The target was a NIPSNAP family containing protein from Actinomadura.

Target sequence: MTGVLDTVVLPEPTVEMWLRRWRGEYLPGARERGLRFERMWRCYTGPEQVTVYLLWSLQTAYDFYAMRAAAAADPSVTEFWAATDALAHDRERRVLEEVPCPAG

Starting nanobody (VHH) sequence, numbered sequentially rather than by an antibody scheme: QVQLQESGGGLVQAGGSLRLSCAASGSIYGINTNGWYRQAPGKEREFVAGIDRSGSTVYADSVKGRFTISRDNDTVYLQMNSLKPEDTAVYYCAAEAAGGKSGPGDFDYWGQGTQVTVSS

Predicted structure:
Amino acid sequence: MTGVLDTVVLPEPTVEMWLRRWRGEYLPGARERGLRFERMWRCYTGPEQVTVYLLWSLQTAYDFYAMRAAAAADPSVTEFWAATDALAHDRERRVLEEVPCPAG
Amino acid sequence: QVQLQESGGGLVQAGGSLRLSCAASGSIYGINTNGWYRQAPGKEREFVAGIDRSGSTVYADSVKGRFTISRDNDTVYLQMNSLKPEDTAVYYCAAEAAGGKSGPGDFDYWGQGTQVTVSS
Repeated sequence: MTGVLDTVVLPEPTVEMWLRRWRGEYLPGARERGLRFERMWRCYTGPEQVTVYLLWSLQTAYDFYAMRAAAAADPSVTEFWAATDALAHDRERRVLEEVPCPAG
Repeated sequence: QVQLQESGGGLVQAGGSLRLSCAASGSIYGINTNGWYRQAPGKEREFVAGIDRSGSTVYADSVKGRFTISRDNDTVYLQMNSLKPEDTAVYYCAAEAAGGKSGPGDFDYWGQGTQVTVSS
């Protein structure tokens, strides 16, 4: 299982609008490319600053590399993140390898 | 700003070998993943091989056993052995920089491409 974590640092007043746009403009295409949405969190990380964390999963590391070619060919992906960059203080994507946790 | 430059492409006979290189220049702190992709005329760009910071590698089924990706500092290599005419394409390298802005499913940086032509 390969995890993908998006971190988007936003001014607090923009968070609800950004989430609405993410849900309507980004999420459907991401699912089509093979990203499974798992969970979202948010927390305050500074004065009037909210960080949104979005966790996705993929079956394999191959799927991560393969879906990036598809995303690069889709101008709506570029447009969405460009619009995000106009609002966000920062954003980042991390590819994560699962480390099994012993039952406990 | 990071720039990627591919080199090592060219014309080779079927069964031959080529070694592609991808060098990063500019502010290159923390490249998380590197990838090689290729695009033949009239076809979509397809994944060839990837490598992460730990050295873990992934290959497309069409190149397994023939191609080897490796990384030395900020230079990424693609050793291509037992080349076939079907391997003819423009090869692109891509890099995802740590802490850089990137869209989901995108690399931060792409090279300009290097032509590989495999003749019968």

All structures and effects on binding described here were computed predictions, and none was measured in an experiment.

Trial 1 made the substitution P104Y in CDR3 of the starting nanobody, which served as the first parent. The proline had no steady contact with the target. The predicted stability of the complex was essentially unchanged, and the parent was kept. The tyrosine only grazed target T78, so its ring apparently found little surface to cover.

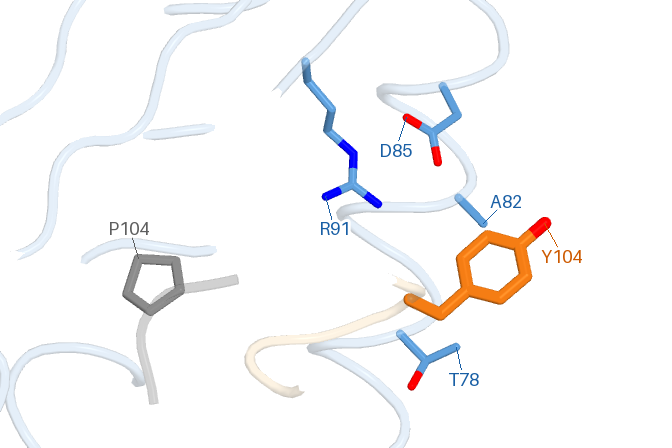
P104Y near target T78, A82, D85 and R91, with the parent laid onto the new pose, the old side chain in gray, the new one in orange and target residues in blue. The close-ups each come from a single predicted structure, whose polar contacts are dashed; the description keeps to bonds found in a majority of the models.

Trial 2 tested G105V at the next CDR3 position, where the glycine lightly touched target R68, A71, A72 and R93. The substitution was predicted to destabilize the complex and was dropped. The variant had no reliable pose from which to read contacts. Valine branches close to the backbone and may have restricted a loop shape that glycine allowed.

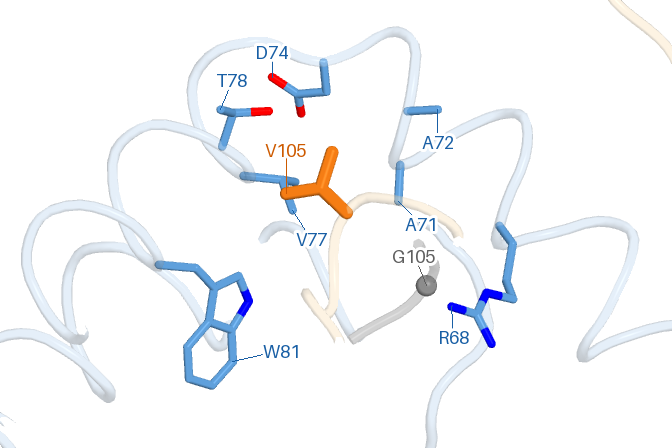
G105V laid onto the parent's pose, near target R68, A71, A72, V77 and W81.

Trial 3 introduced G50L in CDR2, replacing a glycine that brushed Y65 on a target helix. A large destabilization of the complex was predicted, and G50 stayed. The nanobody could no longer be placed with confidence. Binder T33, F47 and V58 all packed against target Y65 in the parent, so leucine may have filled space needed by that ring.

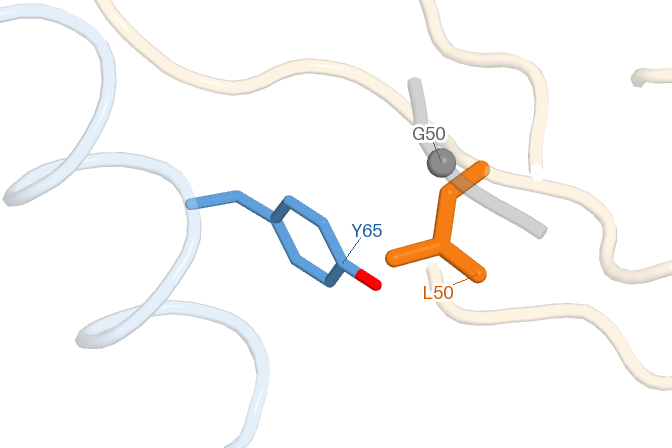
G50L beside target Y65.

Trial 4 put a small polar residue in place of the same glycine next to target Y65, as G50S. Serine was predicted to destabilize the complex severely and was not kept. No dependable pose emerged. Since even this short side chain was poorly tolerated, the site probably had very little room or required a backbone conformation particular to glycine.

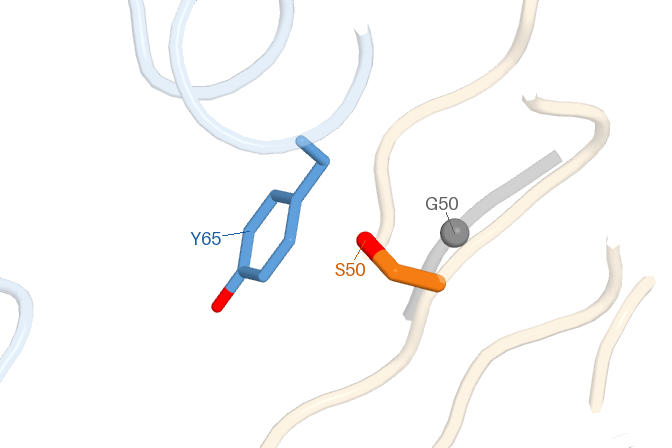
G50S beside target Y65.

Trial 5 made E96Y in CDR3, where the glutamate had packed against target R68. The substitution was predicted to stabilize the complex, and the variant became the parent. Y96 hydrogen-bonded to the backbone of target R93 and R94 and packed against R93 and V95. Elsewhere, the backbone of binder G105 gained a hydrogen bond to target R91 and binder D106 settled against target Y26 and V77, while binder F107 lost its packing on target R68. Tyrosine likely suited this strand because its ring could cover valine and the hydrocarbon part of arginine while its hydroxyl reached exposed backbone.

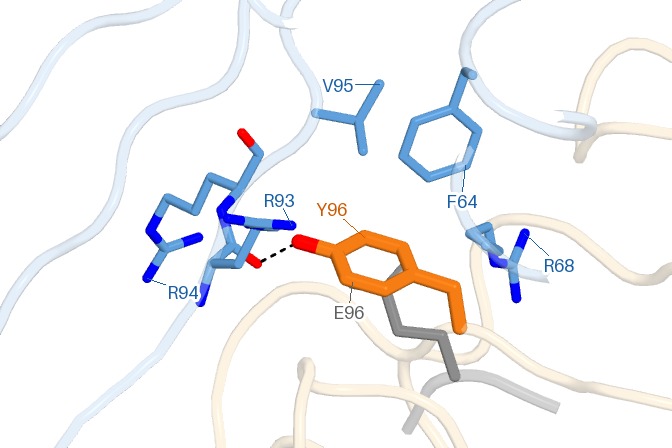
E96Y with target F64, R68, R93, R94 and V95.

Trial 6 applied G50R to the new parent, at the CDR2 glycine that made glancing contact with target Y65. The complex was predicted to be strongly destabilized, so the parent stood. The variant yielded no trustworthy pose. Arginine can stack on an aromatic ring, but here it presumably had no room to do so.

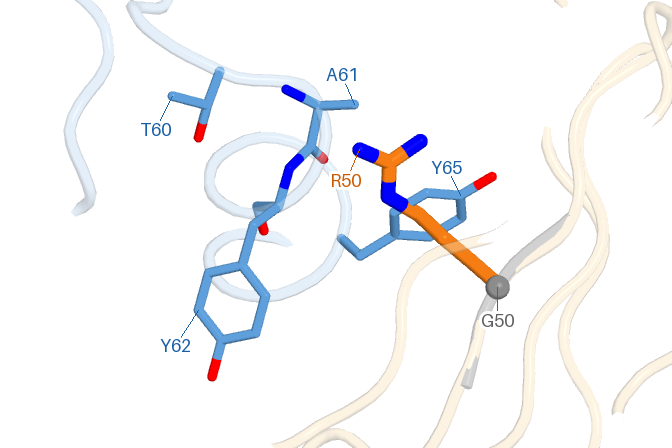
G50R laid onto the parent's pose, with target T60, A61, Y62 and Y65.

Trial 7 tried G50D, giving the glycine beside target Y65 a short acidic side chain. This was predicted to destabilize the complex greatly and was discarded. Again the binding geometry was uncertain. With opposite charges faring alike, crowding or backbone strain seemed a better explanation than electrostatics.

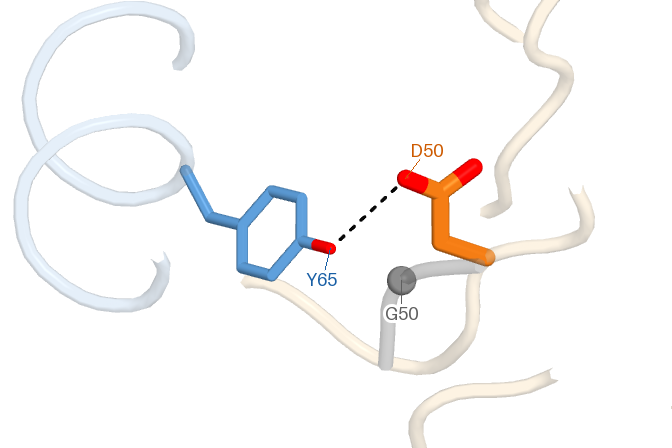
G50D next to target Y65.

Trial 8 made G105R in CDR3, where the glycine backbone now hydrogen-bonded to target R91. The substitution was predicted to leave the complex about as stable as before, and it was not carried forward. R105 preserved that backbone bond. Binder Y96 gained packing on target R68 but lost its bond to the target R94 backbone, and binder D106 lost its hydrogen bond and packing with target Y26. Arginine, unbranched near the backbone, may have fitted the loop more easily than valine, although the two were tested on different parents.

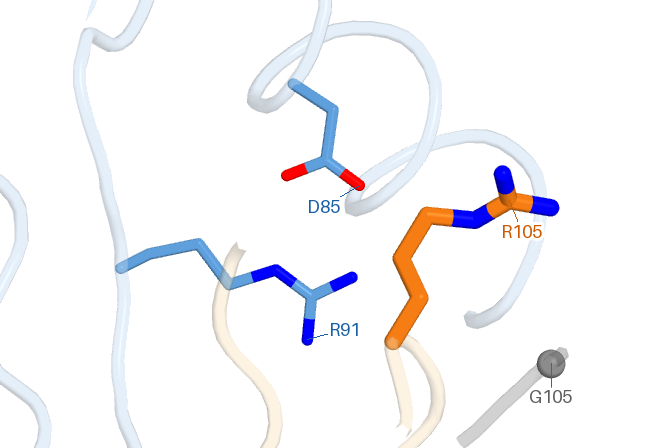
G105R near target D85 and R91, with the parent laid onto the new pose.

Trial 9 tested G50L with E96Y now present, the glycine still just reaching target Y65. Leucine was predicted to destabilize the complex sharply, and glycine was retained. No pose could be assigned confidently. The added CDR3 contacts evidently did not compensate for a side chain at this CDR2 position.

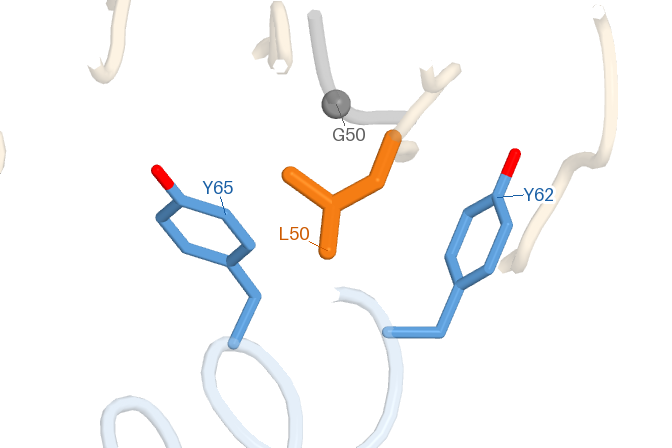
G50L with target Y62 and Y65.

Trial 10 introduced V58R in CDR2, where the valine packed against target Y62 and Y65. The prediction was a large destabilization of the complex, and V58 remained. The variant had no reliable placement on the target. A compact nonpolar side chain probably fitted these aromatic rings better than a long, flexible one whose charge would be costly to bury.

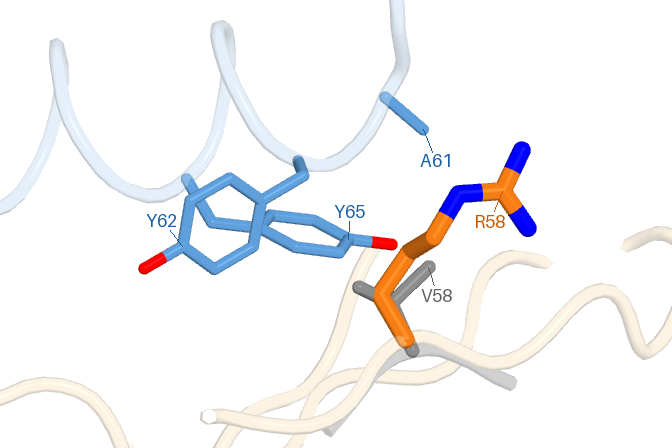
V58R with target A61, Y62 and Y65.

Trial 11 made D106Y in CDR3. The aspartate had formed salt bridges with target R33 and R93, hydrogen-bonded to target Y26 and W81, and packed against target Y26, A71 and V77. Tyrosine was predicted to destabilize the complex and was not adopted. Y106 merely skimmed target V77, and binder F107 lost its packing on target D6 and W81, although binder Y96 gained packing on target R68. The likely cost was the removal of a negative charge from an arginine-rich surface, where a neutral ring could not replace it.

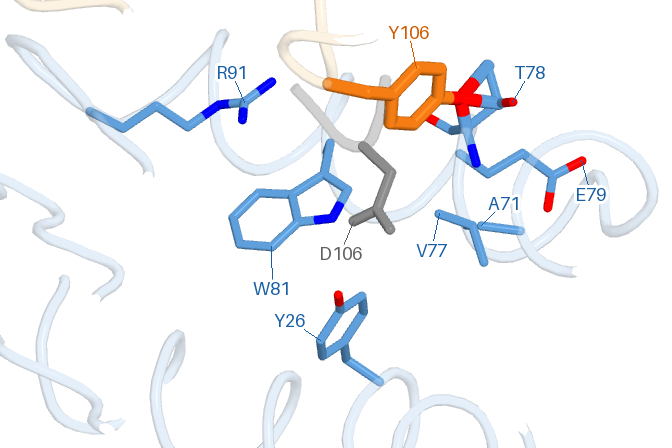
D106Y among target Y26, A71, V77, W81 and R91.

Trial 12 tried V58K, replacing the valine that rested on target Y62 and Y65. Lysine was predicted to destabilize the complex heavily, leaving the parent in place. As with arginine, no credible pose was obtained. Both results suggested that this aromatic patch disfavored long cationic side chains, though they did not separate length from charge.

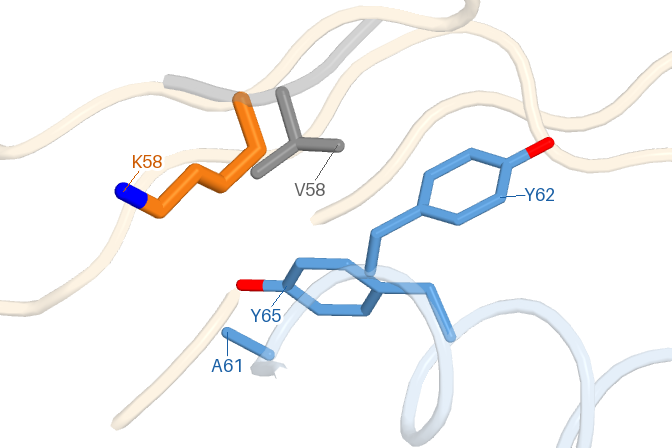
V58K with target A61, Y62 and Y65.

Trial 13 made D52S in CDR2, where the aspartate had only marginal contact with target Y65. The complex was predicted to be stabilized, and D52S joined E96Y in the parent. Serine lightly touched target Y65 and E97, contacts too slight to explain the gain. One plausible reason was that a small neutral residue relieved repulsion between the aspartate and the acidic target E97.

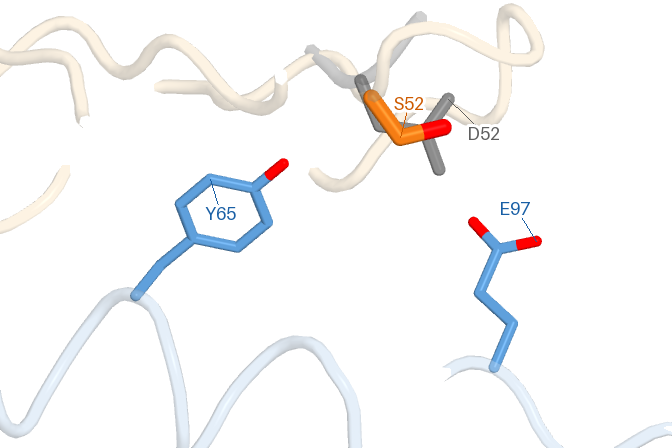
D52S with target Y65 and E97.

Trial 14 introduced S102R in CDR3, at a serine in loose contact with target R91, E92 and R93. The substitution was predicted to destabilize the complex and was set aside. R102 packed against target D85 and formed a salt bridge with it, and the backbone of binder G103 gained a hydrogen bond to target R91, while binder F107 lost its packing on target D6. These contacts did not clearly account for the outcome. The new ion pair may have been worth less than the cost of ordering a long, positive side chain near target arginines.

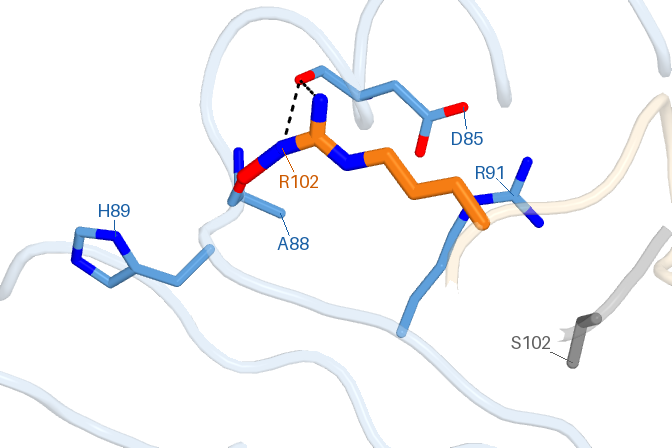
S102R near target D85, A88, H89 and R91, with the parent laid onto the new pose.

Trial 15 made D108Q in CDR3, where the aspartate packed against target R68 and formed a salt bridge with it. Glutamine was predicted to stabilize the complex and was carried forward with E96Y and D52S. Q108 hydrogen-bonded to target R68. In CDR1, binder Y29 gained hydrogen bonds to target E92 and R94, and binder N32 bonded to the target R93 backbone. Binder D106 meanwhile lost its contacts with target Y26 and its packing on A71. The neutral amide may have held target R68 while allowing a shift that brought CDR1 onto the strand, so the benefit was possibly indirect.

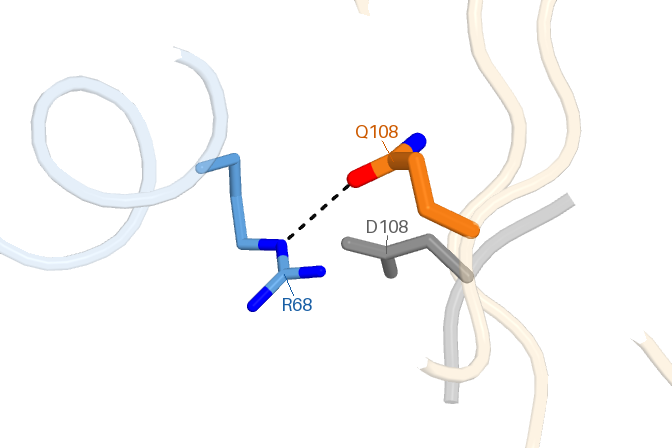
D108Q beside target R68.

Trial 16 tested Y96Q in CDR3. In this parent the tyrosine packed against target F64, R68, R93 and V95 and hydrogen-bonded to R93. Destabilization of the complex was predicted, and Y96 stayed. Q96 still packed on target F64 and V95 and hydrogen-bonded to target R68, against which binder Q108 now packed. However, position 96 no longer engaged target R93, and the CDR1 hydrogen bonds gained in trial 15 disappeared. The broad aromatic ring probably spanned the target's helix and strand better than either glutamine or the original glutamate.

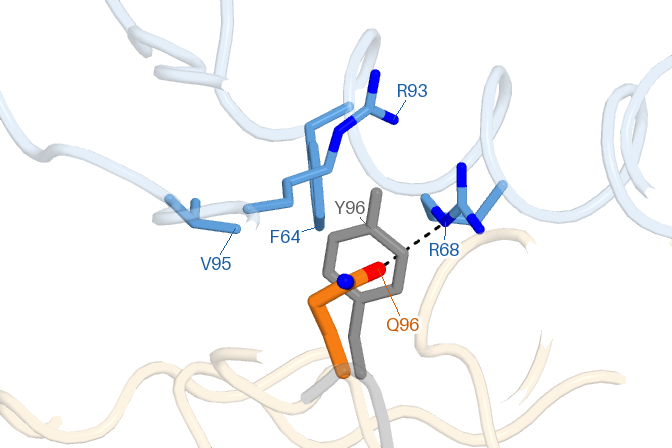
Y96Q with target F64, R68, R93 and V95.

Trial 17 made G100E in CDR3, where the glycine shared a backbone-to-backbone hydrogen bond with target R91. The substitution was predicted to destabilize the complex markedly and was rejected. E100 made only faint contact with target D90, R91 and E92, and the same CDR1 bonds were lost. Binder Y96 gained a bond to the target R93 backbone, the binder G103 backbone bonded to target R91, and binder D106 packed on target A71. Glutamate likely disturbed the close backbone pairing, and its charge may have been repelled by target D90 and E92.

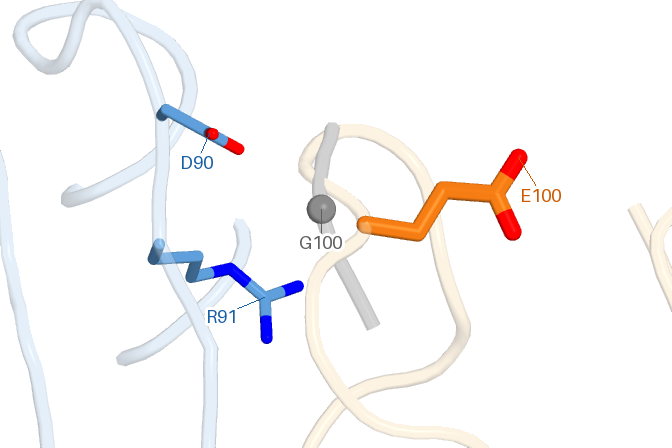
G100E with target D90 and R91.

Trial 18 introduced F107N in CDR3, replacing a ring that lay against target W81, R91, E92 and R93. Asparagine was predicted to destabilize the complex by a wide margin, and F107 was kept. N107 hydrogen-bonded to target R91 but reproduced none of the packing. Binder Y29 and N32 again lost their bonds to the strand, while binder Y96 bonded to the target R93 backbone and binder Q108 packed on target R68. A small polar side chain probably left uncovered the tryptophan and arginine surfaces that phenylalanine had buried.

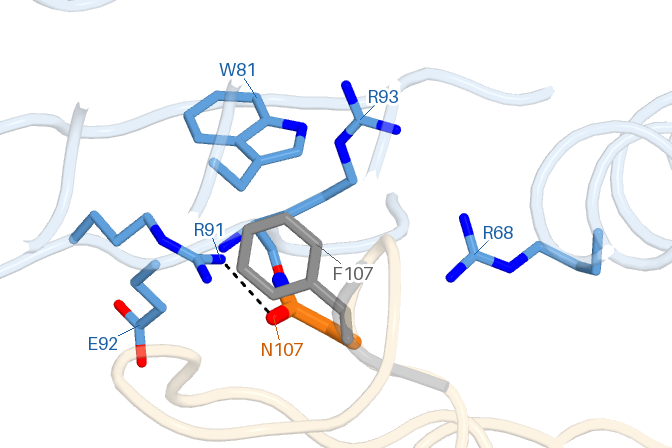
F107N with target R68, W81, R91, E92 and R93.

Trial 19 tried G103F in CDR3, at a glycine that only brushed target R91. The complex was predicted to be greatly destabilized, and the parent was retained. F103 touched target R91 just as lightly, so its own contacts did not explain the result. Binder Y29, N32, Y96 and Q108 changed their contacts as in trial 18. Glycine may have permitted a turn that positioned the rest of the loop, though the CDR1 bonds vanished with several unrelated substitutions and may simply have been fragile.

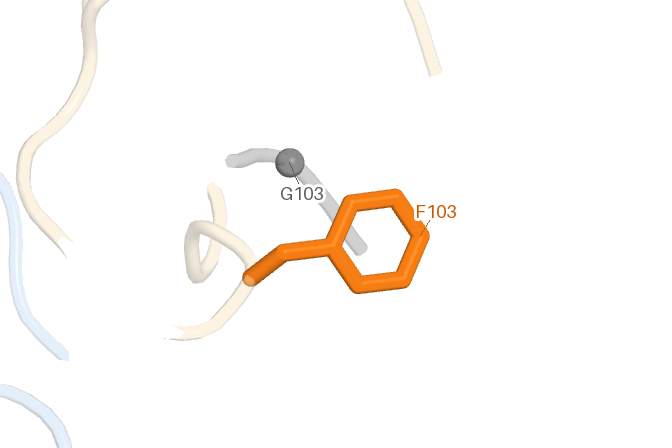
G103F with the parent laid onto the new pose and no target residue close enough to be drawn.

The best design overall carried D52S, E96Y and D108Q. Together these were predicted to stabilize the complex greatly relative to the start, and the interface was modelled with confidence.

Final nanobody sequence: QVQLQESGGGLVQAGGSLRLSCAASGSIYGINTNGWYRQAPGKEREFVAGISRSGSTVYADSVKGRFTISRDNDTVYLQMNSLKPEDTAVYYCAAYAAGGKSGPGDFQYWGQGTQVTVSS

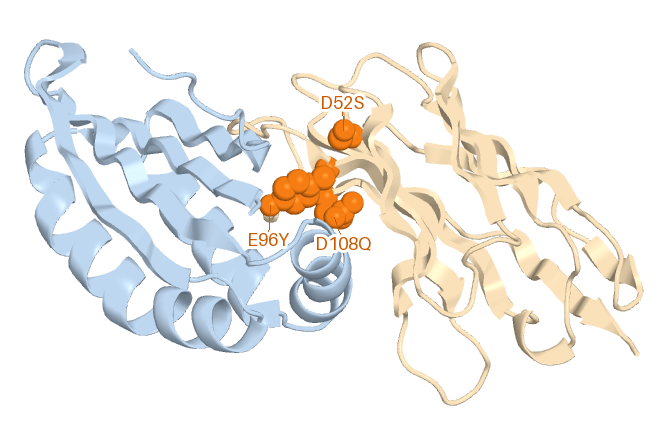
The whole final complex, with the target in pale blue, the binder in pale orange and the side chains changed by D52S, E96Y and D108Q as orange spheres.

The predictions favored a binder that held both the target helix bearing Y62, Y65 and R68 and the target strand from D90 to V95. On the helix, binder T33, Y37, F47 and V58 packed around target Y65, the binder I51 backbone hydrogen-bonded to it, and binder W110 covered target A72. This patch favored glycine at binder position 50, where every replacement tried was very costly, and a compact nonpolar valine at 58 over arginine or lysine. Nearby, a small neutral residue was preferred to an acid at 52, and both binder S52 and S54 hydrogen-bonded to target E97 in the final model.

Along the strand, the predictions favored aromatic side chains at binder positions 96 and 107, backbone pairing through binder A98 and G100, and hydrogen bonds from binder Y29 and N32. Target R68 was best served by a neutral amide at binder 108 alongside an acid at 106, which formed a salt bridge with it in the final model after pairing with other arginines earlier. The substitutions to avoid in CDR3 were those that traded the aromatic rings for amides, replaced the acid at 106 with tyrosine, or put glutamate at 100, arginine at 102, phenylalanine at 103 or valine at 105. Overall, predicted stability appeared to depend more on close aromatic packing and on keeping key glycines than on adding salt bridges.